Swaps in a minibinder against FK506-binding protein 1B

The target is FK506-binding protein 1B from Penicillium.

Target sequence: MGVERKIITRGTGASPASGDKVSIHYTGWIHDPKKANKGFQGKQFDSSRSPGRGPLNVQIGVGQVIKGWDEGVLQMSVGEKSNLTITPDYAYGDKAAGKIPAGSTLIFEVELLKIN

Starting binder sequence: DDEEELAAALSEQFPDIPRFELMAIASVLIKGGDEDDLSPAPRRQYRRHGREFRRAYRRWLRRKRRQ

Predicted complex (target, then binder):
């Protein structure tokens, strides 16, 4: 498995290359199989859109973020908003991470704002 | 919550690391763990910036104890 991408809004710009620094907004949830009617979005664990926060600038494709982001975001284009469903082996595996239980599949909504 | 507070403090010094990864690092720092308790992505950040993470944690602890 790994990362599944579902486009919500198509982008109009370029796609990043490995090593590029990108600006993104994201919201992340624990996947909950009992929430099929809500896109499997369980408990929200983080959002760059929370009050006082702003876009995240990250280097993509180089292992500085979870593998599901490295692979998923590299496929996106500027202006795109997508859902990424990321299996544990492409996220935190069998280790808990703060509010993310061990073995969690994660749902992210990611918007690629620009390539820096 | 202490993990959220520490993660927010870390984000000021490390604005390019996602907050949910700083939460993982904060949890390890508070619980007294090390890099082997982290998944590969936050582990790489912890290896790169370990002294800075531990120094920021000690500074945060001193502030908490004054309160």

Every structure and binding outcome described here comes from computation rather than experiment.

With the R19A swap, interaction with the target is predicted to be strongly disfavoured. In the starting design, binder R19 sits in helix 2 and lies against target D46 and R53. Alanine removes a positive charge close to R53, but also most of the side chain, and the variant cannot be placed reliably on the target. The starting design remains the parent sequence, the one on which the next swap is made.

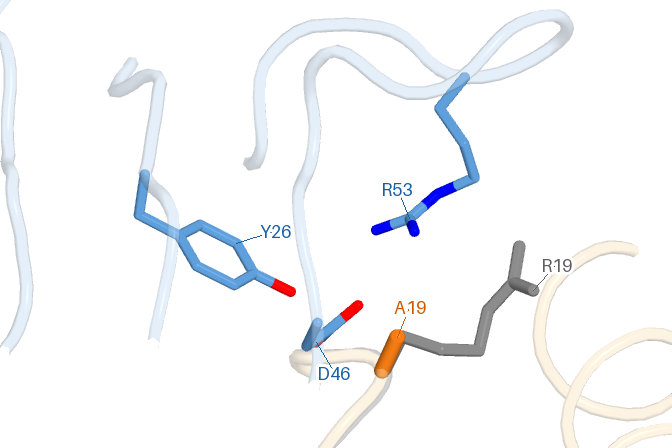
R19A beside target Y26, D46 and R53, with the old side chain gray, the new one orange and target residues blue. Each close-up shows one of several predicted models, with close polar atoms joined by dashes; some don't hold up in repeat predictions, and the text doesn't count them.

Predicted binding strength for the D37E variant seems about level with the parent sequence. This binder loop residue only grazes target K95, and the longer glutamate does the same with the same charge. The swap is not kept.

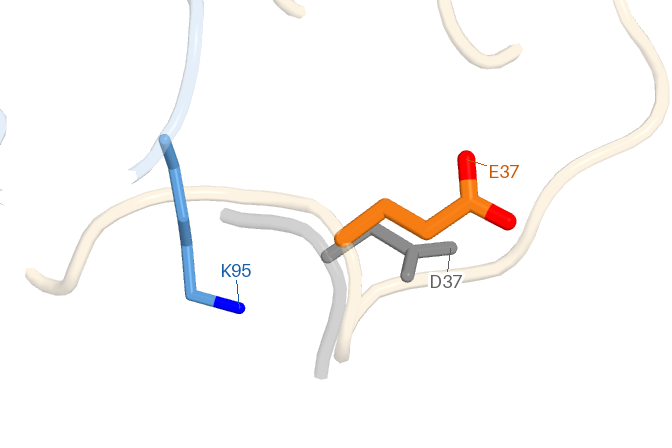
D37E with target K95.

Relative to the parent sequence, F20I greatly weakens the modelled association. Binder F20, in helix 2, nestles among target Y26, F45, D46, W69, Y92 and F108, and its backbone hydrogen-bonds to D46. Isoleucine reaches only target F45, Y92 and I100. Binder M23 also leaves target K99, and binder S39 loses its hydrogen bond to the target Y92 backbone. A smaller, branched side chain probably cannot fill this aromatic pocket, and F20 stays.

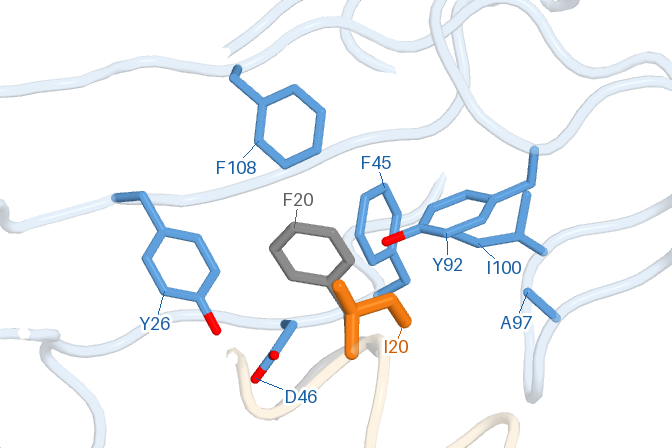
F20I among target Y26, F45, D46, Y92, A97, I100 and F108.

The E3K variant is expected to bind less strongly than the parent sequence and is dropped. Neither side chain at this helix 1 position holds a steady contact with the target, so the contacts do not explain the loss. Reversing the charge may be unwelcome on a helix that approaches target K99.

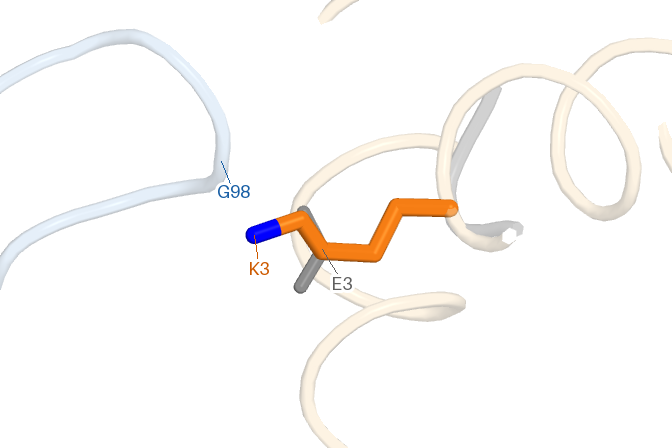
E3K with target G98.

For L38F, predicted affinity is essentially unaltered. Leucine and phenylalanine alike just brush target K95 from the binder loop, so the ring finds no new surface. Neighbouring binder S39 loses its hydrogen bond to the target Y92 backbone, with no evident net cost. L38 is retained.

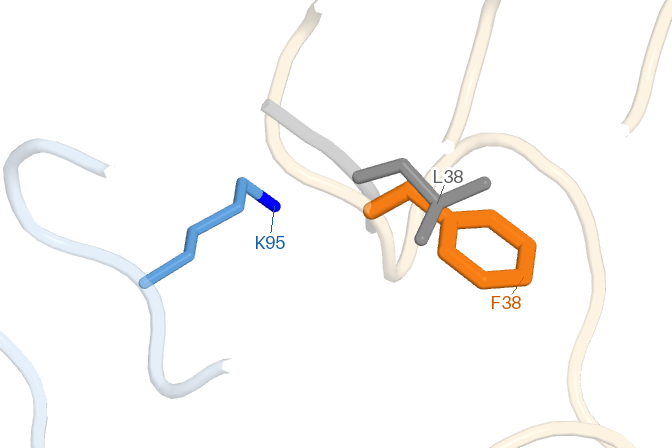
L38F with target K95.

With Q45F, the computed interaction is favoured over that of the parent sequence. Binder Q45, in helix 3, hydrogen-bonds to the backbone of target Q64, whereas phenylalanine rests against that residue. Covering this surface with a ring may be worth more than a hydrogen bond for which water competes. Q45F is carried forward.

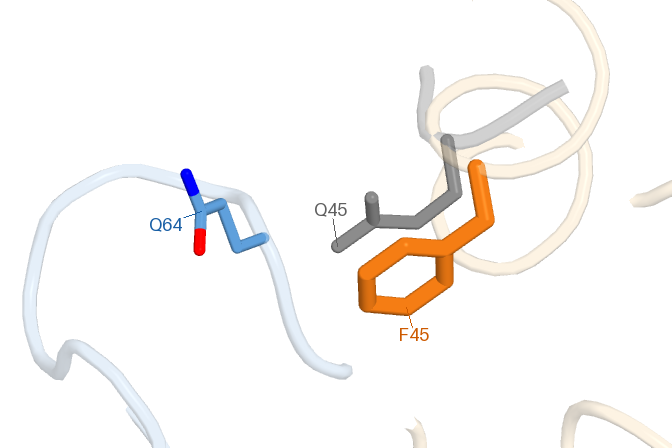
Q45F with target Q64.

Modelled binding for the E21G variant seems far weaker than for the new parent sequence. Binder E21, in helix 2, now both leans on target Y92 and hydrogen-bonds to it. Glycine hardly reaches the tyrosine, and binder A41 loses contact with target I66. The missing hydrogen bond is a likely cause, perhaps compounded by glycine's poor helix propensity. The swap is discarded.

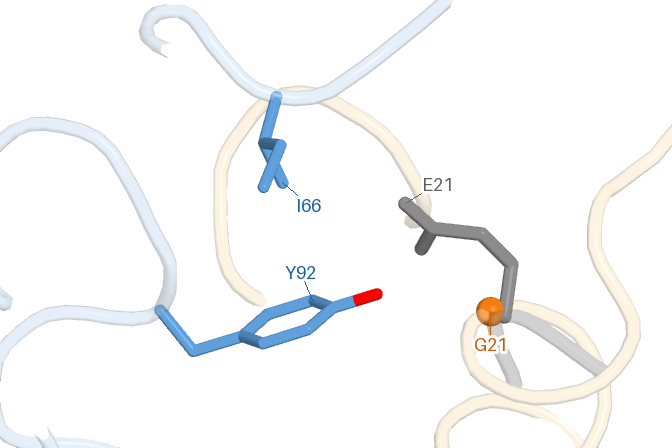
E21G with target I66 and Y92.

Compared with the parent sequence, E21V sharply weakens the predicted association and is set aside. Valine makes only glancing contact with target Y92, and binder A41 again comes away from target I66. Glycine's flexibility is therefore unlikely to be the whole story, since what both swaps lack is a side chain that can accept a hydrogen bond.

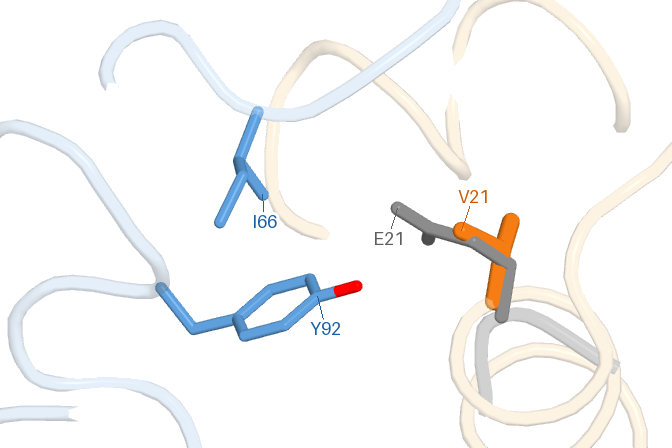
E21V with target I66 and Y92.

The E21D variant is predicted to bind more strongly than the parent sequence. Aspartate keeps the hydrogen bond to target Y92, although glutamate's packing against it goes, as does a hydrogen bond from the binder R19 backbone to target Y26. This suggests that the carboxylate is what counts, and a shorter side chain may present it with less freedom to lose. E21D joins Q45F in the parent sequence.

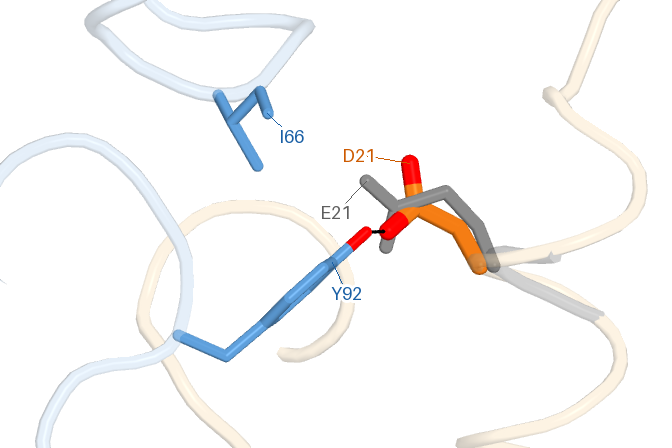
E21D with target I66 and Y92.

For D21S, computed affinity is severely compromised. Serine loses the hydrogen bond and scarcely meets target Y92. Binder F20 also loses its packing against target D46 and Y92, and binder S39 its bond to the Y92 backbone. A small hydroxyl apparently cannot replace the carboxylate, which may help seat the neighbouring phenylalanine. D21 stays.

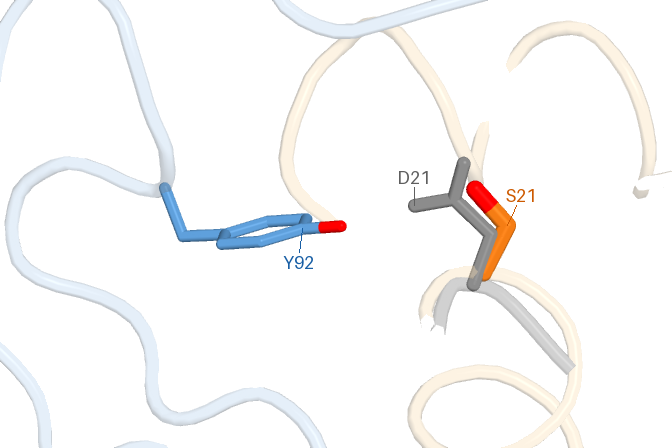
D21S with target Y92.

With R19I, the modelled interaction is heavily disfavoured. Where arginine lies along target D46 and R53, the isoleucine variant yields no dependable binding arrangement, so there are no new contacts to interpret. Hydrophobic bulk does not appear to substitute for arginine, which is retained.

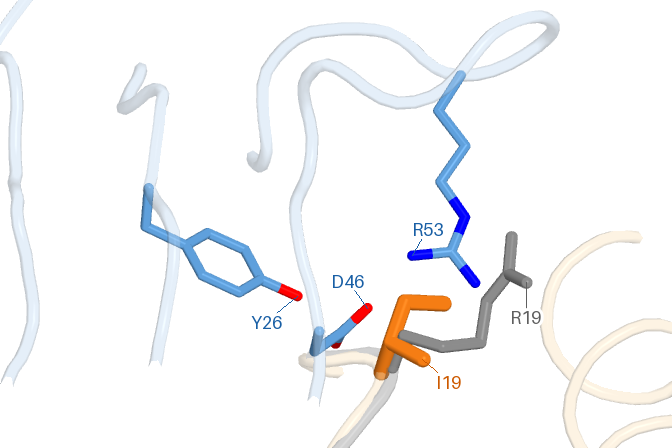
R19I with target Y26, D46 and R53.

Predicted binding strength for the A41V variant seems higher than for the parent sequence. In helix 3, alanine touches target V65 and I66, while valine settles against V65 alone. Binder S39 gains contact with target K95 and gives up its hydrogen bond to the Y92 backbone. Valine may fit this hydrophobic patch more snugly, though the contacts alone do not account for the gain. A41V is carried forward.

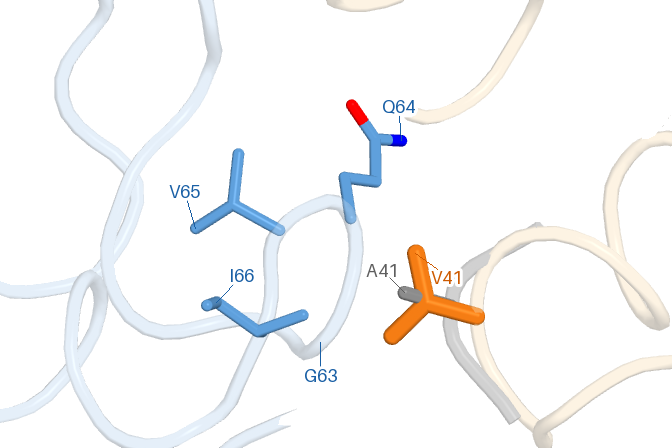
A41V with target G63, Q64, V65 and I66.

Made on this updated parent sequence, D37E leaves the computed association much as it was. Either acid only skims target K95 and A96, consistent with a position on the rim of the interface where extra reach buys little. D37 remains.

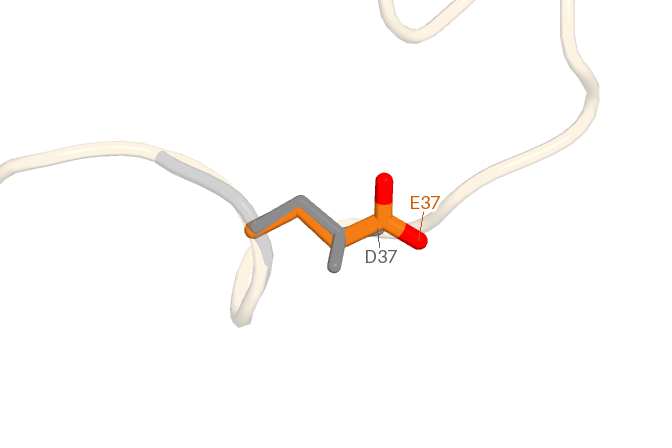
D37E, with no target residue near enough to be drawn.

The R19G variant is expected to bind far less strongly than the parent sequence. The glycine backbone hydrogen-bonds to target Y26 and D46, but arginine's packing against D46 and R53 is gone. Binder P18, M23 and F45 also part from target V58, K99 and Q64, respectively. Taken with alanine and isoleucine, this suggests that arginine's long, charged side chain helps hold the wider interface in register. R19 is kept.

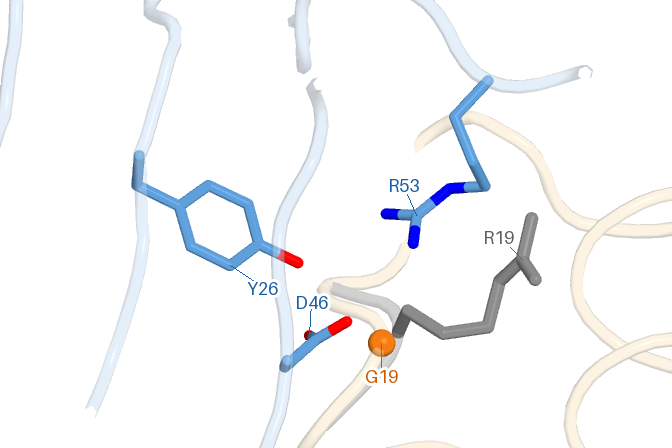
R19G with target Y26, D46 and R53.

For V41Y, predicted affinity is badly compromised, and valine stays. Tyrosine spreads across target G63, V65 and I66 where valine meets only V65, and binder E4 gains packing and a salt bridge with target K99. These added contacts do not explain the loss. Possibly the ring is too large to let helix 3 sit comfortably.

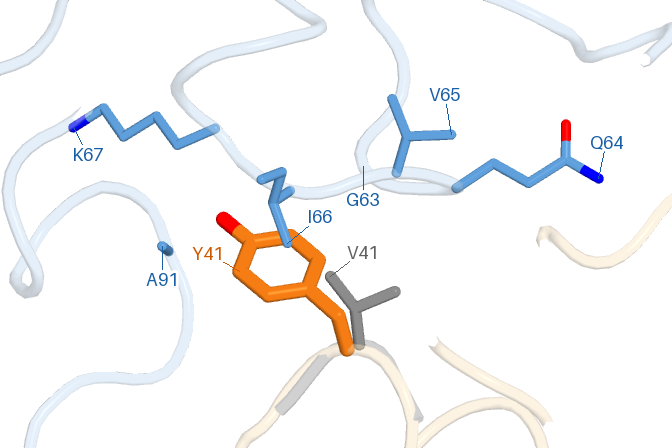
V41Y with target G63, Q64, V65, I66, K67 and A91.

With R48N, the modelled interaction is largely unaffected. Binder R48, in helix 3, only brushes target Q64, and asparagine makes no lasting contact, so there seems to be little to lose. The swap is not adopted.

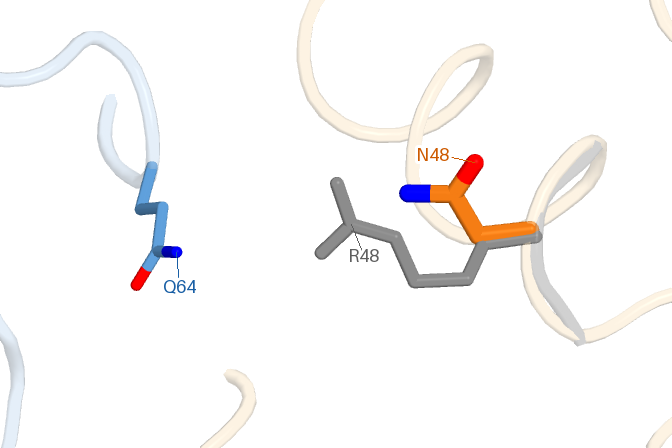
R48N with target Q64.

Computed binding strength for the S39Q variant seems lower than for the parent sequence. Glutamine keeps the loop serine's contacts with target Y92 and K95 and restores the hydrogen bond to the Y92 backbone. Binder E4 also gains a salt bridge with target K99, and binder V41 reaches target I66. Nothing in these contacts accounts for the decline, though ordering a longer side chain may carry a cost. S39 is retained.

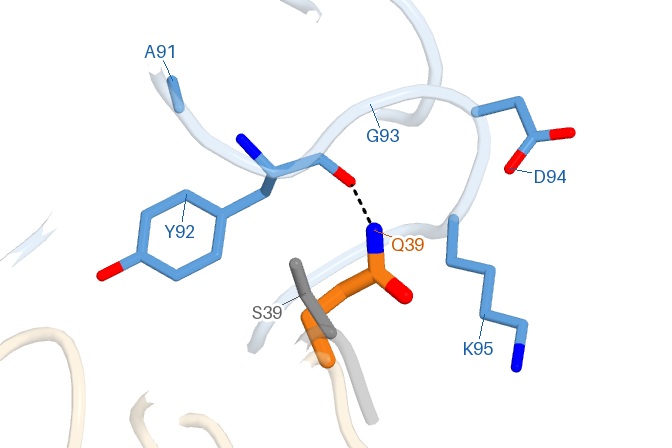
S39Q with target A91, Y92, G93, D94 and K95.

The best design overall is E21D+A41V+Q45F. It has a confidently modelled interface and is predicted to bind far better than the starting design.

Final binder sequence: DDEEELAAALSEQFPDIPRFDLMAIASVLIKGGDEDDLSPVPRRFYRRHGREFRRAYRRWLRRKRRQ

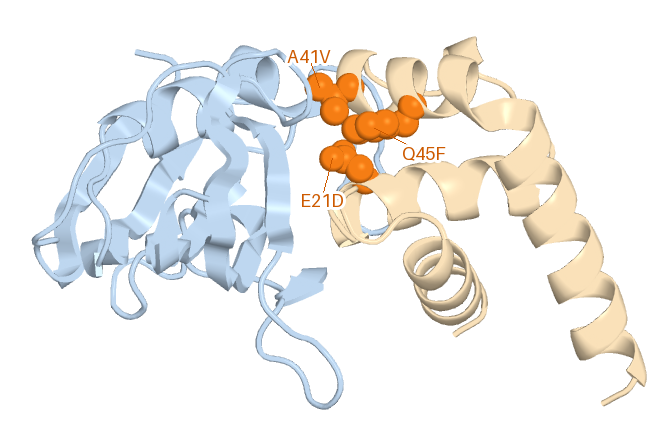
The whole final complex, with the target pale blue, the binder pale orange and the side chains that differ from the start shown as orange spheres.

The predictions favour a binder built around three consecutive residues of helix 2. Position 19 wants arginine against target D46 and R53, despite the nearby like charge. Position 20 wants phenylalanine in the aromatic pocket, and position 21 a carboxylate that hydrogen-bonds to target Y92, with aspartate preferred to glutamate. On helix 3, they favour a modest hydrophobic residue, valine, at position 41 against target V65, and phenylalanine at position 45 against target Q64. The swaps tried at the binder's peripheral positions 37, 38 and 48 make little predicted difference.

The predictions argue against small or aliphatic replacements for binder R19, isoleucine at 20, loss of the acid at 21 and a ring as large as tyrosine at 41. Less severely, they disfavour lysine at 3 and glutamine at 39. Extra contacts alone do not ensure better modelled binding to this target, which appears to reward side chains of suitable size and chemistry at a few central positions.